A nanobody against the Polyketide-8 synthase acyl carrier protein

The starting design is a 120-residue nanobody with no well-defined placement on its target, the Polyketide-8 synthase acyl carrier protein from Actinomycetes. All structures and binding effects here are computed predictions, and none is an experimental result.

Target sequence: MTTGHEDGGIDAGIRDEIRRIVADIVEVDVEEIGWNSHFWDELKADSLQGIEILSALERRFRITIEQSALAVMHDVQNTYEVVVAALAAARAGAR

Starting nanobody: QVQLQESGGGLVQAGGSLRLSCAASGSISSFVIMGWYRQAPGKQRELVAHSFRRGLTIYADSVKGRFTISRDNAKNTVYLQMNSLKPEDTAVYYCNAARLRSGEELEDYWGQGTQVTVSS

Computed backbone of the complex, before any changes:
Amino acid sequence: MTTGHEDGGIDAGIRDEIRRIVADIVEVDVEEIGWNSHFWDELKADSLQGIEILSALERRFRITIEQSALAVMHDVQNTYEVVVAALAAARAGAR
Amino acid sequence: QVQLQESGGGLVQAGGSLRLSCAASGSISSFVIMGWYRQAPGKQRELVAHSFRRGLTIYADSVKGRFTISRDNAKNTVYLQMNSLKPEDTAVYYCNAARLRSGEELEDYWGQGTQVTVSS
Repeated sequence: MTTGHEDGGIDAGIRDEIRRIVADIVEVDVEEIGWNSHFWDELKADSLQGIEILSALERRFRITIEQSALAVMHDVQNTYEVVVAALAAARAGAR
Repeated sequence: QVQLQESGGGLVQAGGSLRLSCAASGSISSFVIMGWYRQAPGKQRELVAHSFRRGLTIYADSVKGRFTISRDNAKNTVYLQMNSLKPEDTAVYYCNAARLRSGEELEDYWGQGTQVTVSS
């Protein structure tokens, strides 16, 4: 059961946060980014912007993302899964 | 809730192979990520491999081409096939599973670990 996250005026989900970060770095309107919009092929992000997205995600979520994850971070849905994995790893390490 | 149990570790000579299994006490189809980490004495836990629900896989550079992760949803089990083992692969290997529930609440589970020792 959700608690407070889906009520009106609640926090945007992690997917929405990823979308906003990508939009800012790639310099497109957030409305142009769907869950399956391809960052490289459709949004034309380059390799430097990919590194910037990774770094911004690390700062926003206080996580470490393996550089090898860039190979799979090609849309919001895949990036979400990478973020979930990194959040789990960070929780284990903080103990 | 969900319990993860690793098995398949042991002692093996360099160049040998092992297959690790991670059996879950419940369905694994809802987990966004399942994977393997390892920790050698005196070192930080490091990623070995991730299996994503969407079918993608990620490997640490040190194991690419030698290790293969796979899922069997029917058996609620994740495997790590480890080939061409090196002494540097000696570590305790941990299975991990994670998902976000409604409301963005992280659920993560870890096994208790299985020892892999590679003799030279």

Residues are numbered sequentially along each chain, without an antibody numbering scheme. Each trial edits the best design so far, called the reference.

Trial 1, V32R+R54N, lowers predicted affinity. It adds a positive charge to CDR1 and removes one from CDR2, but neither design docks convincingly, so contacts cannot explain the loss.

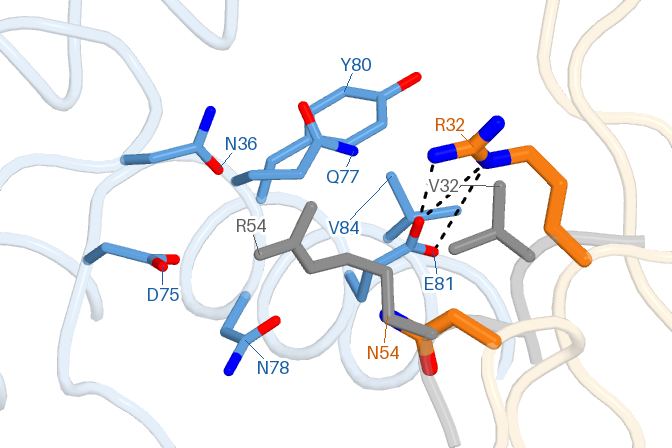
V32R+R54N near target Asp75, Asn78 and Glu81, with old side chains gray, new ones orange and target residues blue. Each close-up shows one of several predicted models, with close polar atoms joined by dashes; the text follows the consensus of the predictions, so the two can differ.

In trial 2, F52N+S102L, predicted affinity is lower. CDR2 trades an aromatic ring for a small amide and CDR3 gains a hydrophobic side chain, with the placement still uncertain.

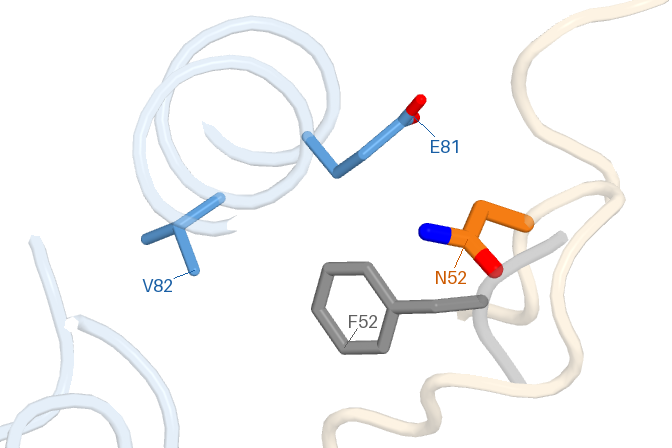
F52N with target Glu81 and Val82.

Trial 3 makes I33L+Y59E, and predicted affinity falls. Neither the shifted branch in CDR1 nor the new acid in CDR2 yields an interface reliable enough to interpret.

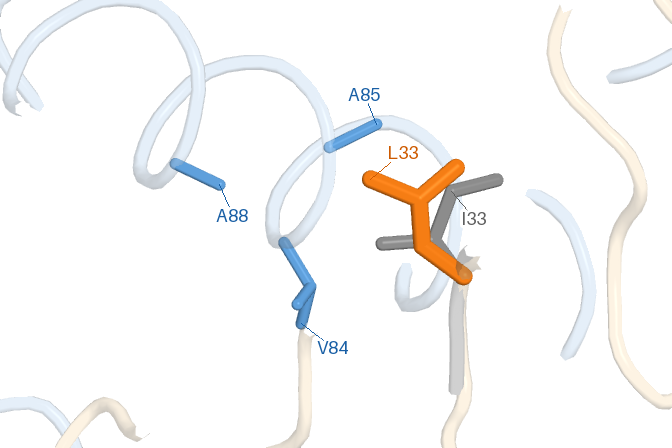
I33L with target Val84, Ala85 and Ala88.

L106Q, in trial 4, gives lower predicted affinity. This lone edit makes a hydrophobic CDR3 position polar, but without a dependable pose the cause stays unknown.

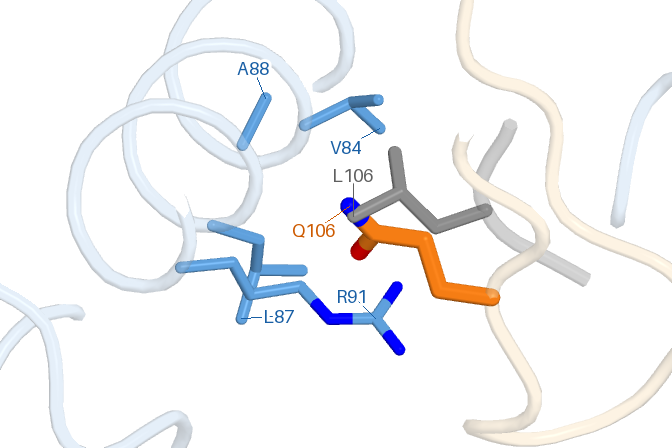
L106Q with target Leu87, Ala88 and Arg91.

With F52R+D108Y in trial 5, predicted affinity drops. Adding a base to CDR2 and removing an acid from CDR3 makes the binder more positive without settling its position.

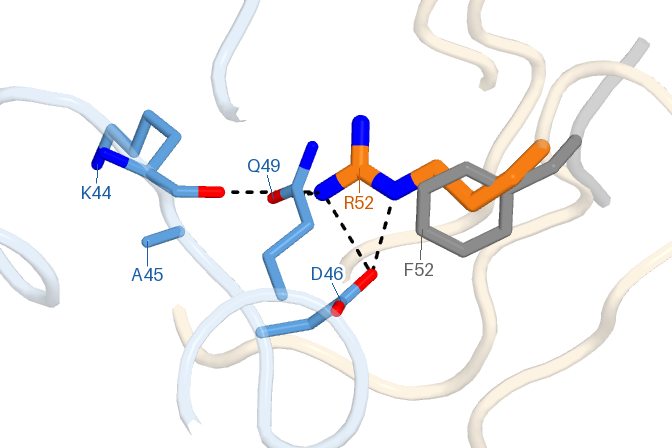
F52R with target Lys44, Asp46 and Gln49, the old binder overlaid on the new pose.

Trial 6, L56K+E104R, has lower predicted affinity. It too adds positive charge to CDR2 and CDR3 and leaves the docking unresolved. The starting design remains the reference.

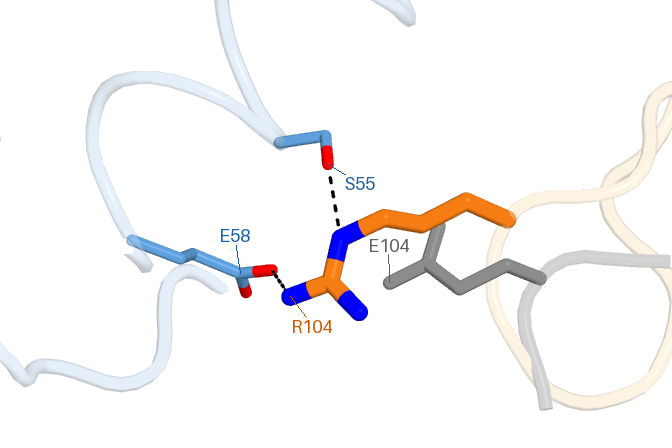
E104R with target Ser55 and Glu58, the old binder overlaid on the new pose.

Trial 7 makes F52L+L100V, and predicted affinity is higher. A well-defined pose appears along the target's C-terminal helix, with binder Leu52 in CDR2 against target Glu81 and Val82, and binder Val100 in CDR3 against target Val84. Both side chains shrink while staying hydrophobic, which may let the loops approach the helix, though neither edit can be credited separately. This becomes the reference.

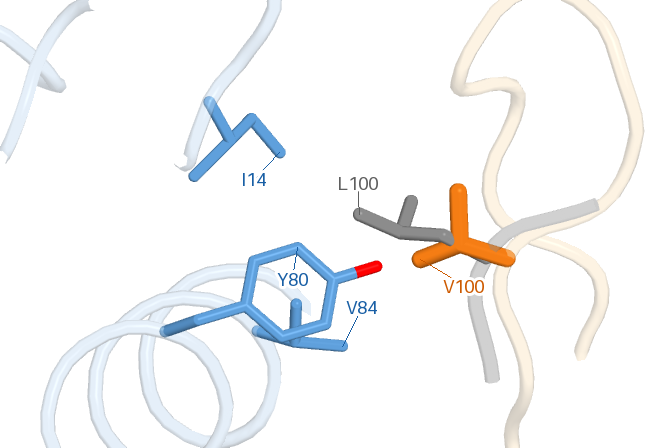
L100V with target Ile14, Tyr80 and Val84.

In trial 8, V32T gives much higher predicted affinity. Binder Val32 touches target Glu81, whereas Thr32 reaches both Glu81 and Val84. Threonine keeps valine's branched shape but swaps a methyl for a hydroxyl, plausibly suiting a spot between an acid and a hydrophobic group. The gain comes even though binder Tyr59 loses a backbone hydrogen bond to target Ser68 and binder Arg53 nears the like-charged target Arg15. The edit is carried forward.

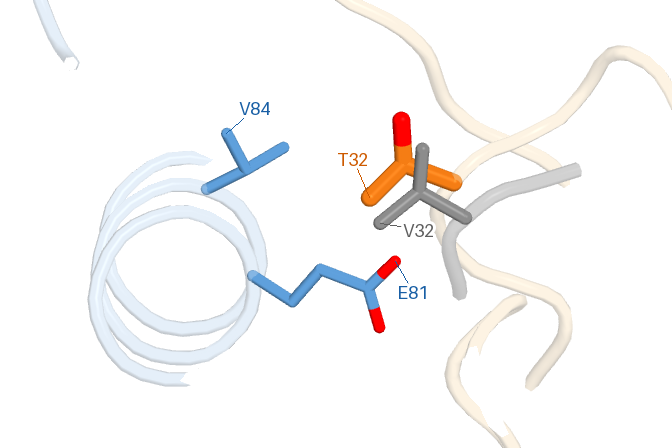
V32T with target Glu81 and Val84.

R53M+V100H, in trial 9, lowers predicted affinity. Binder Met53 removes the like-charge pairing with target Arg15 and keeps the backbone hydrogen bond to Glu81. Binder His100 retains valine's contacts with target Ile14 and Val84, and adds packing and a hydrogen bond with Tyr80. These changes look helpful, and losing binder Glu104's contact with target Ile14 is at best a partial explanation.

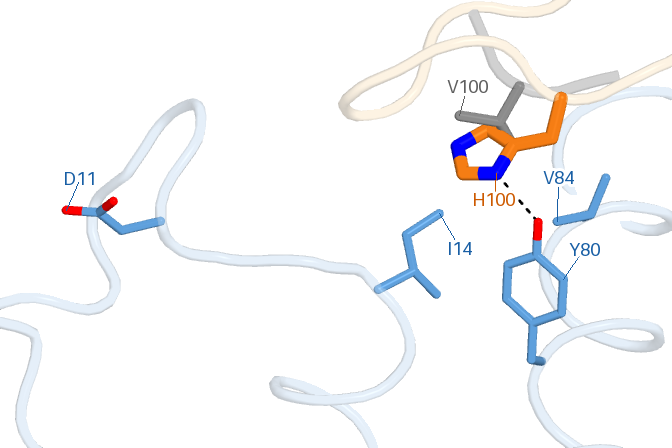
V100H with target Ile14, Tyr80 and Val84.

Trial 10, I33F+L106D, leaves predicted affinity essentially unchanged. Binder Ile33 covers target Val84 and Ala85, while the larger Phe33 lies over Ala85, Ala88 and Ala89. Binder position 106 trades packing against target Ala88 and Arg91 for a salt bridge with Arg91. The pose shifts, and gains and losses elsewhere may cancel. The reference stays.

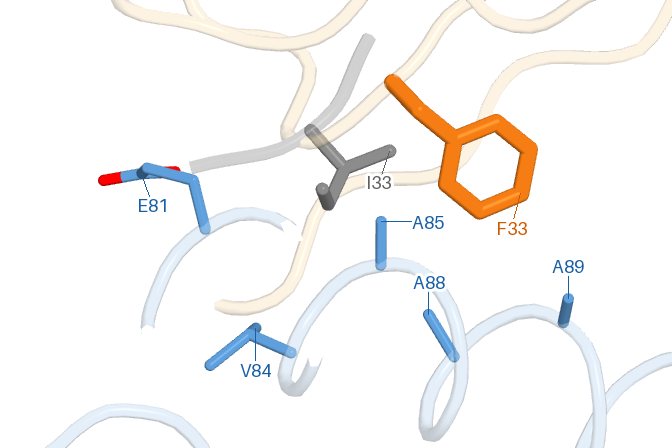
I33F with target Val84, Ala85, Ala88 and Ala89.

With R54I+E104Q in trial 11, predicted affinity is much lower. Binder Arg54 forms a salt bridge with target Asp75, a hydrogen bond with Asn78 and a backbone hydrogen bond with Glu81, whereas Ile54 offers only packing, against Val72, Asn78 and Glu81. Binder Gln104 gives up glutamate's salt bridge with target Arg60 and its packing against Ile14 and Phe61. Losing both charge pairs probably outweighs the extra packing that binder His50 and Leu52 acquire.

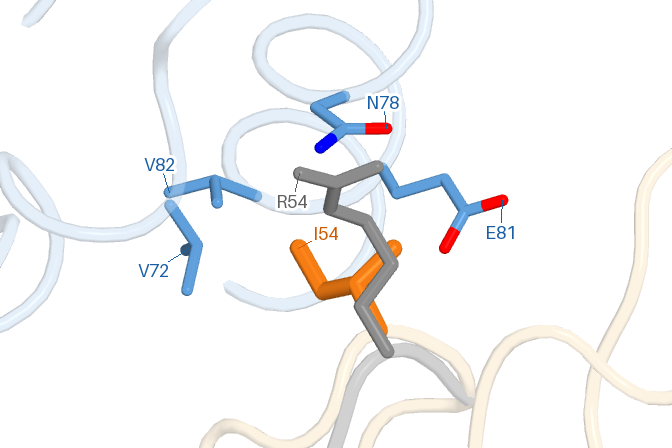
R54I with target Val72, Asn78 and Glu81, the old binder overlaid on the new pose.

Trial 12, L52E+L56P, sharply lowers predicted affinity, and the pose becomes uncertain again. In the reference, binder Leu52 rests against target Glu81, and binder Leu56 against target Val72 and Asn78. An acid beside Glu81 could be repelled, and proline could distort CDR2, so either edit may be responsible.

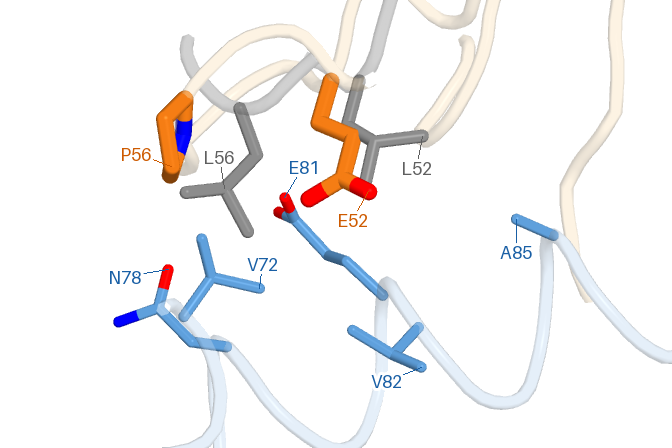
L52E+L56P with target Val72, Asn78, Glu81 and Val82.

Trial 13 makes G103Q+D108E, and predicted affinity is far lower. Binder Gly103 grazes target Ile14, while Gln103 finds no consistent partner. Binder Asp108 forms a salt bridge with target Arg91, which Glu108 only brushes. Keeping the charge does not keep the pairing, perhaps because the longer side chain misplaces it or because losing glycine reshapes CDR3.

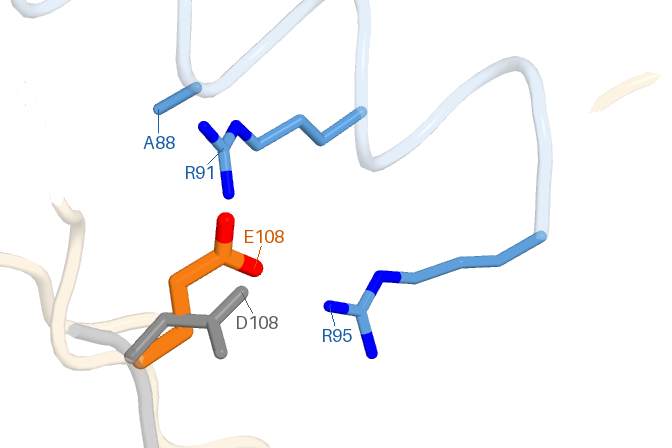
D108E with target Ala88, Arg91 and Arg95.

R53N+R54Y, in trial 14, brings a large fall in predicted affinity. Binder Asn53 escapes target Arg15, but both edited positions lose their backbone hydrogen bonds to target Glu81. Binder Tyr54 merely leans on Glu81, without arginine's bonds to Asp75 and Asn78, and binder Thr32 loses touch with Glu81. Together with trial 11, this suggests that Arg54 anchors CDR2, although it is never edited alone.

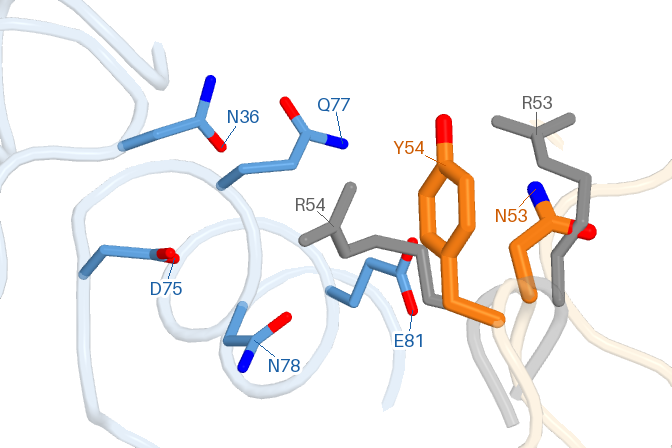
R53N+R54Y with target Asp75, Asn78 and Glu81.

In trial 15, I33V+L56G, predicted affinity is much higher. Binder Val33 keeps target Ala85 but releases Val84, and binder Gly56 only skims target Val72, where leucine presses against Val72 and Asn78. The gains lie in the framework: binder Tyr37 hydrogen-bonds to the backbone of target Ala89, binder Arg45 meets target Ala92, and binder Leu47 meets target Glu66. Trimming the loops may let the framework settle closer. Both edits enter the reference.

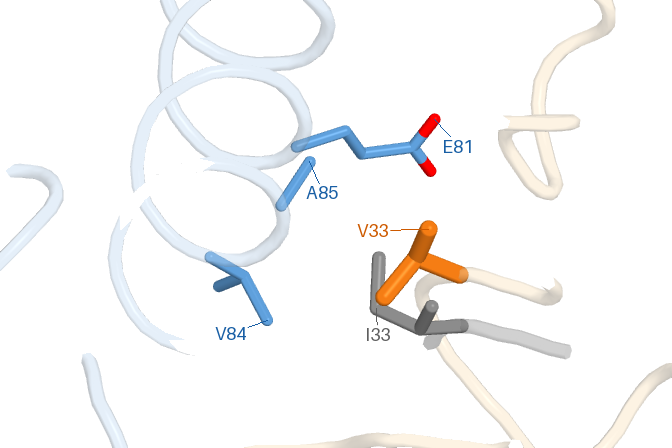
I33V with target Glu81, Val84 and Ala85.

Trial 16, A98M, has lower predicted affinity. In CDR3, binder Ala98 scarcely reaches target Ala88, while Met98 packs against it. However, binder Leu106 loses its contact with Ala88 and its backbone hydrogen bond to target Arg91, and binder Arg45 leaves target Ala92. The longer side chain seems to crowd its neighbors off the helix.

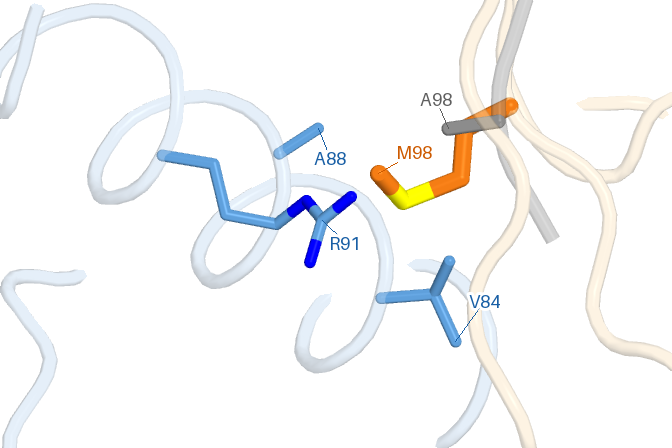
A98M with target Val84, Ala88 and Arg91.

With L52F+D108S in trial 17, predicted affinity is lower. Binder Phe52 extends leucine's contact with target Glu81 to Val82 and Ala85, but binder Ser108 cannot keep the salt bridge with target Arg91. Binder Tyr37 loses its hydrogen bond to target Ala89, and both it and binder Arg45 leave target Ala92. Added packing in CDR2 apparently fails to repay these losses.

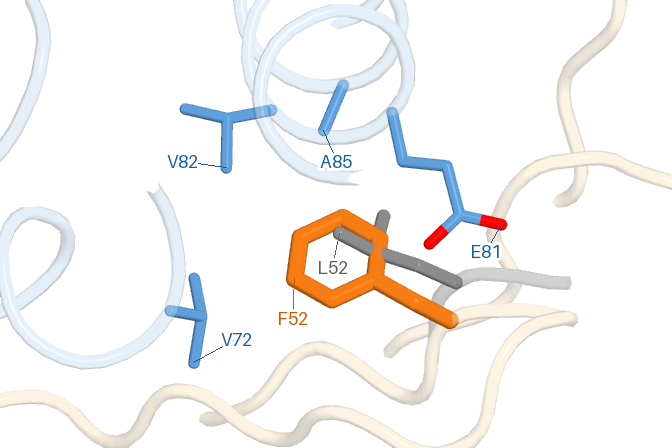
L52F with target Glu81, Val82 and Ala85.

The best design overall comes from trial 15 and carries V32T+I33V+F52L+L56G+L100V. It has a well-defined modelled interface and much higher predicted affinity than the start.

Final nanobody: QVQLQESGGGLVQAGGSLRLSCAASGSISSFTVMGWYRQAPGKQRELVAHSLRRGGTIYADSVKGRFTISRDNAKNTVYLQMNSLKPEDTAVYYCNAARVRSGEELEDYWGQGTQVTVSS

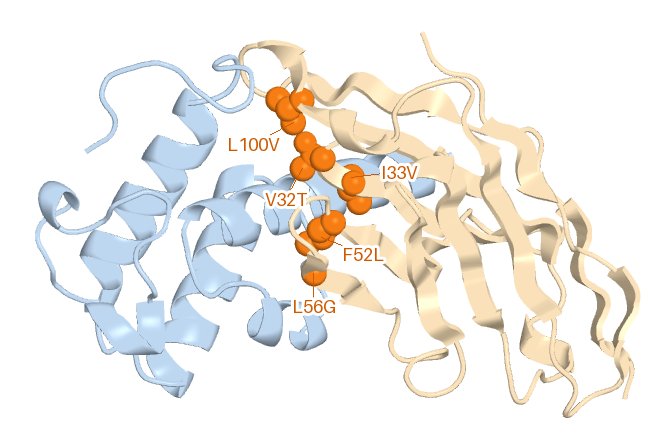
The final complex, with the target pale blue, the binder pale orange and side chains that differ from the start as orange spheres.

The predictions favor a binder that lies close along the target helix from Glu81 to Ala92, a face rich in alanine and valine. They favor compact side chains opposite it: binder Thr32 between target Glu81 and Val84, Val33 over target Ala85, Leu52 beside target Glu81, Val100 between target Ile14 and Val84, and Ala98 near target Ala88. Glycine suits binder position 56, at least alongside Val33. Binder Tyr37, Arg45 and Trp110 in the framework cover target Ala92, while binder Leu106 packs against target Leu87, Ala88 and Arg91.

At the two ends of this face, the predictions favor charge pairs: binder Arg54 with target Asp75, supported by hydrogen bonds to Asn36 and Asn78, and binder Asp108 with target Arg91. They disfavor replacing either binder residue, pairing an acid at position 52 with proline at 56, and adding bulk at 98. Only Thr32 and Ala98 are isolated by single edits in the docked complex, so the other preferences are less certain. An added local contact is worth having only if the neighboring contacts survive.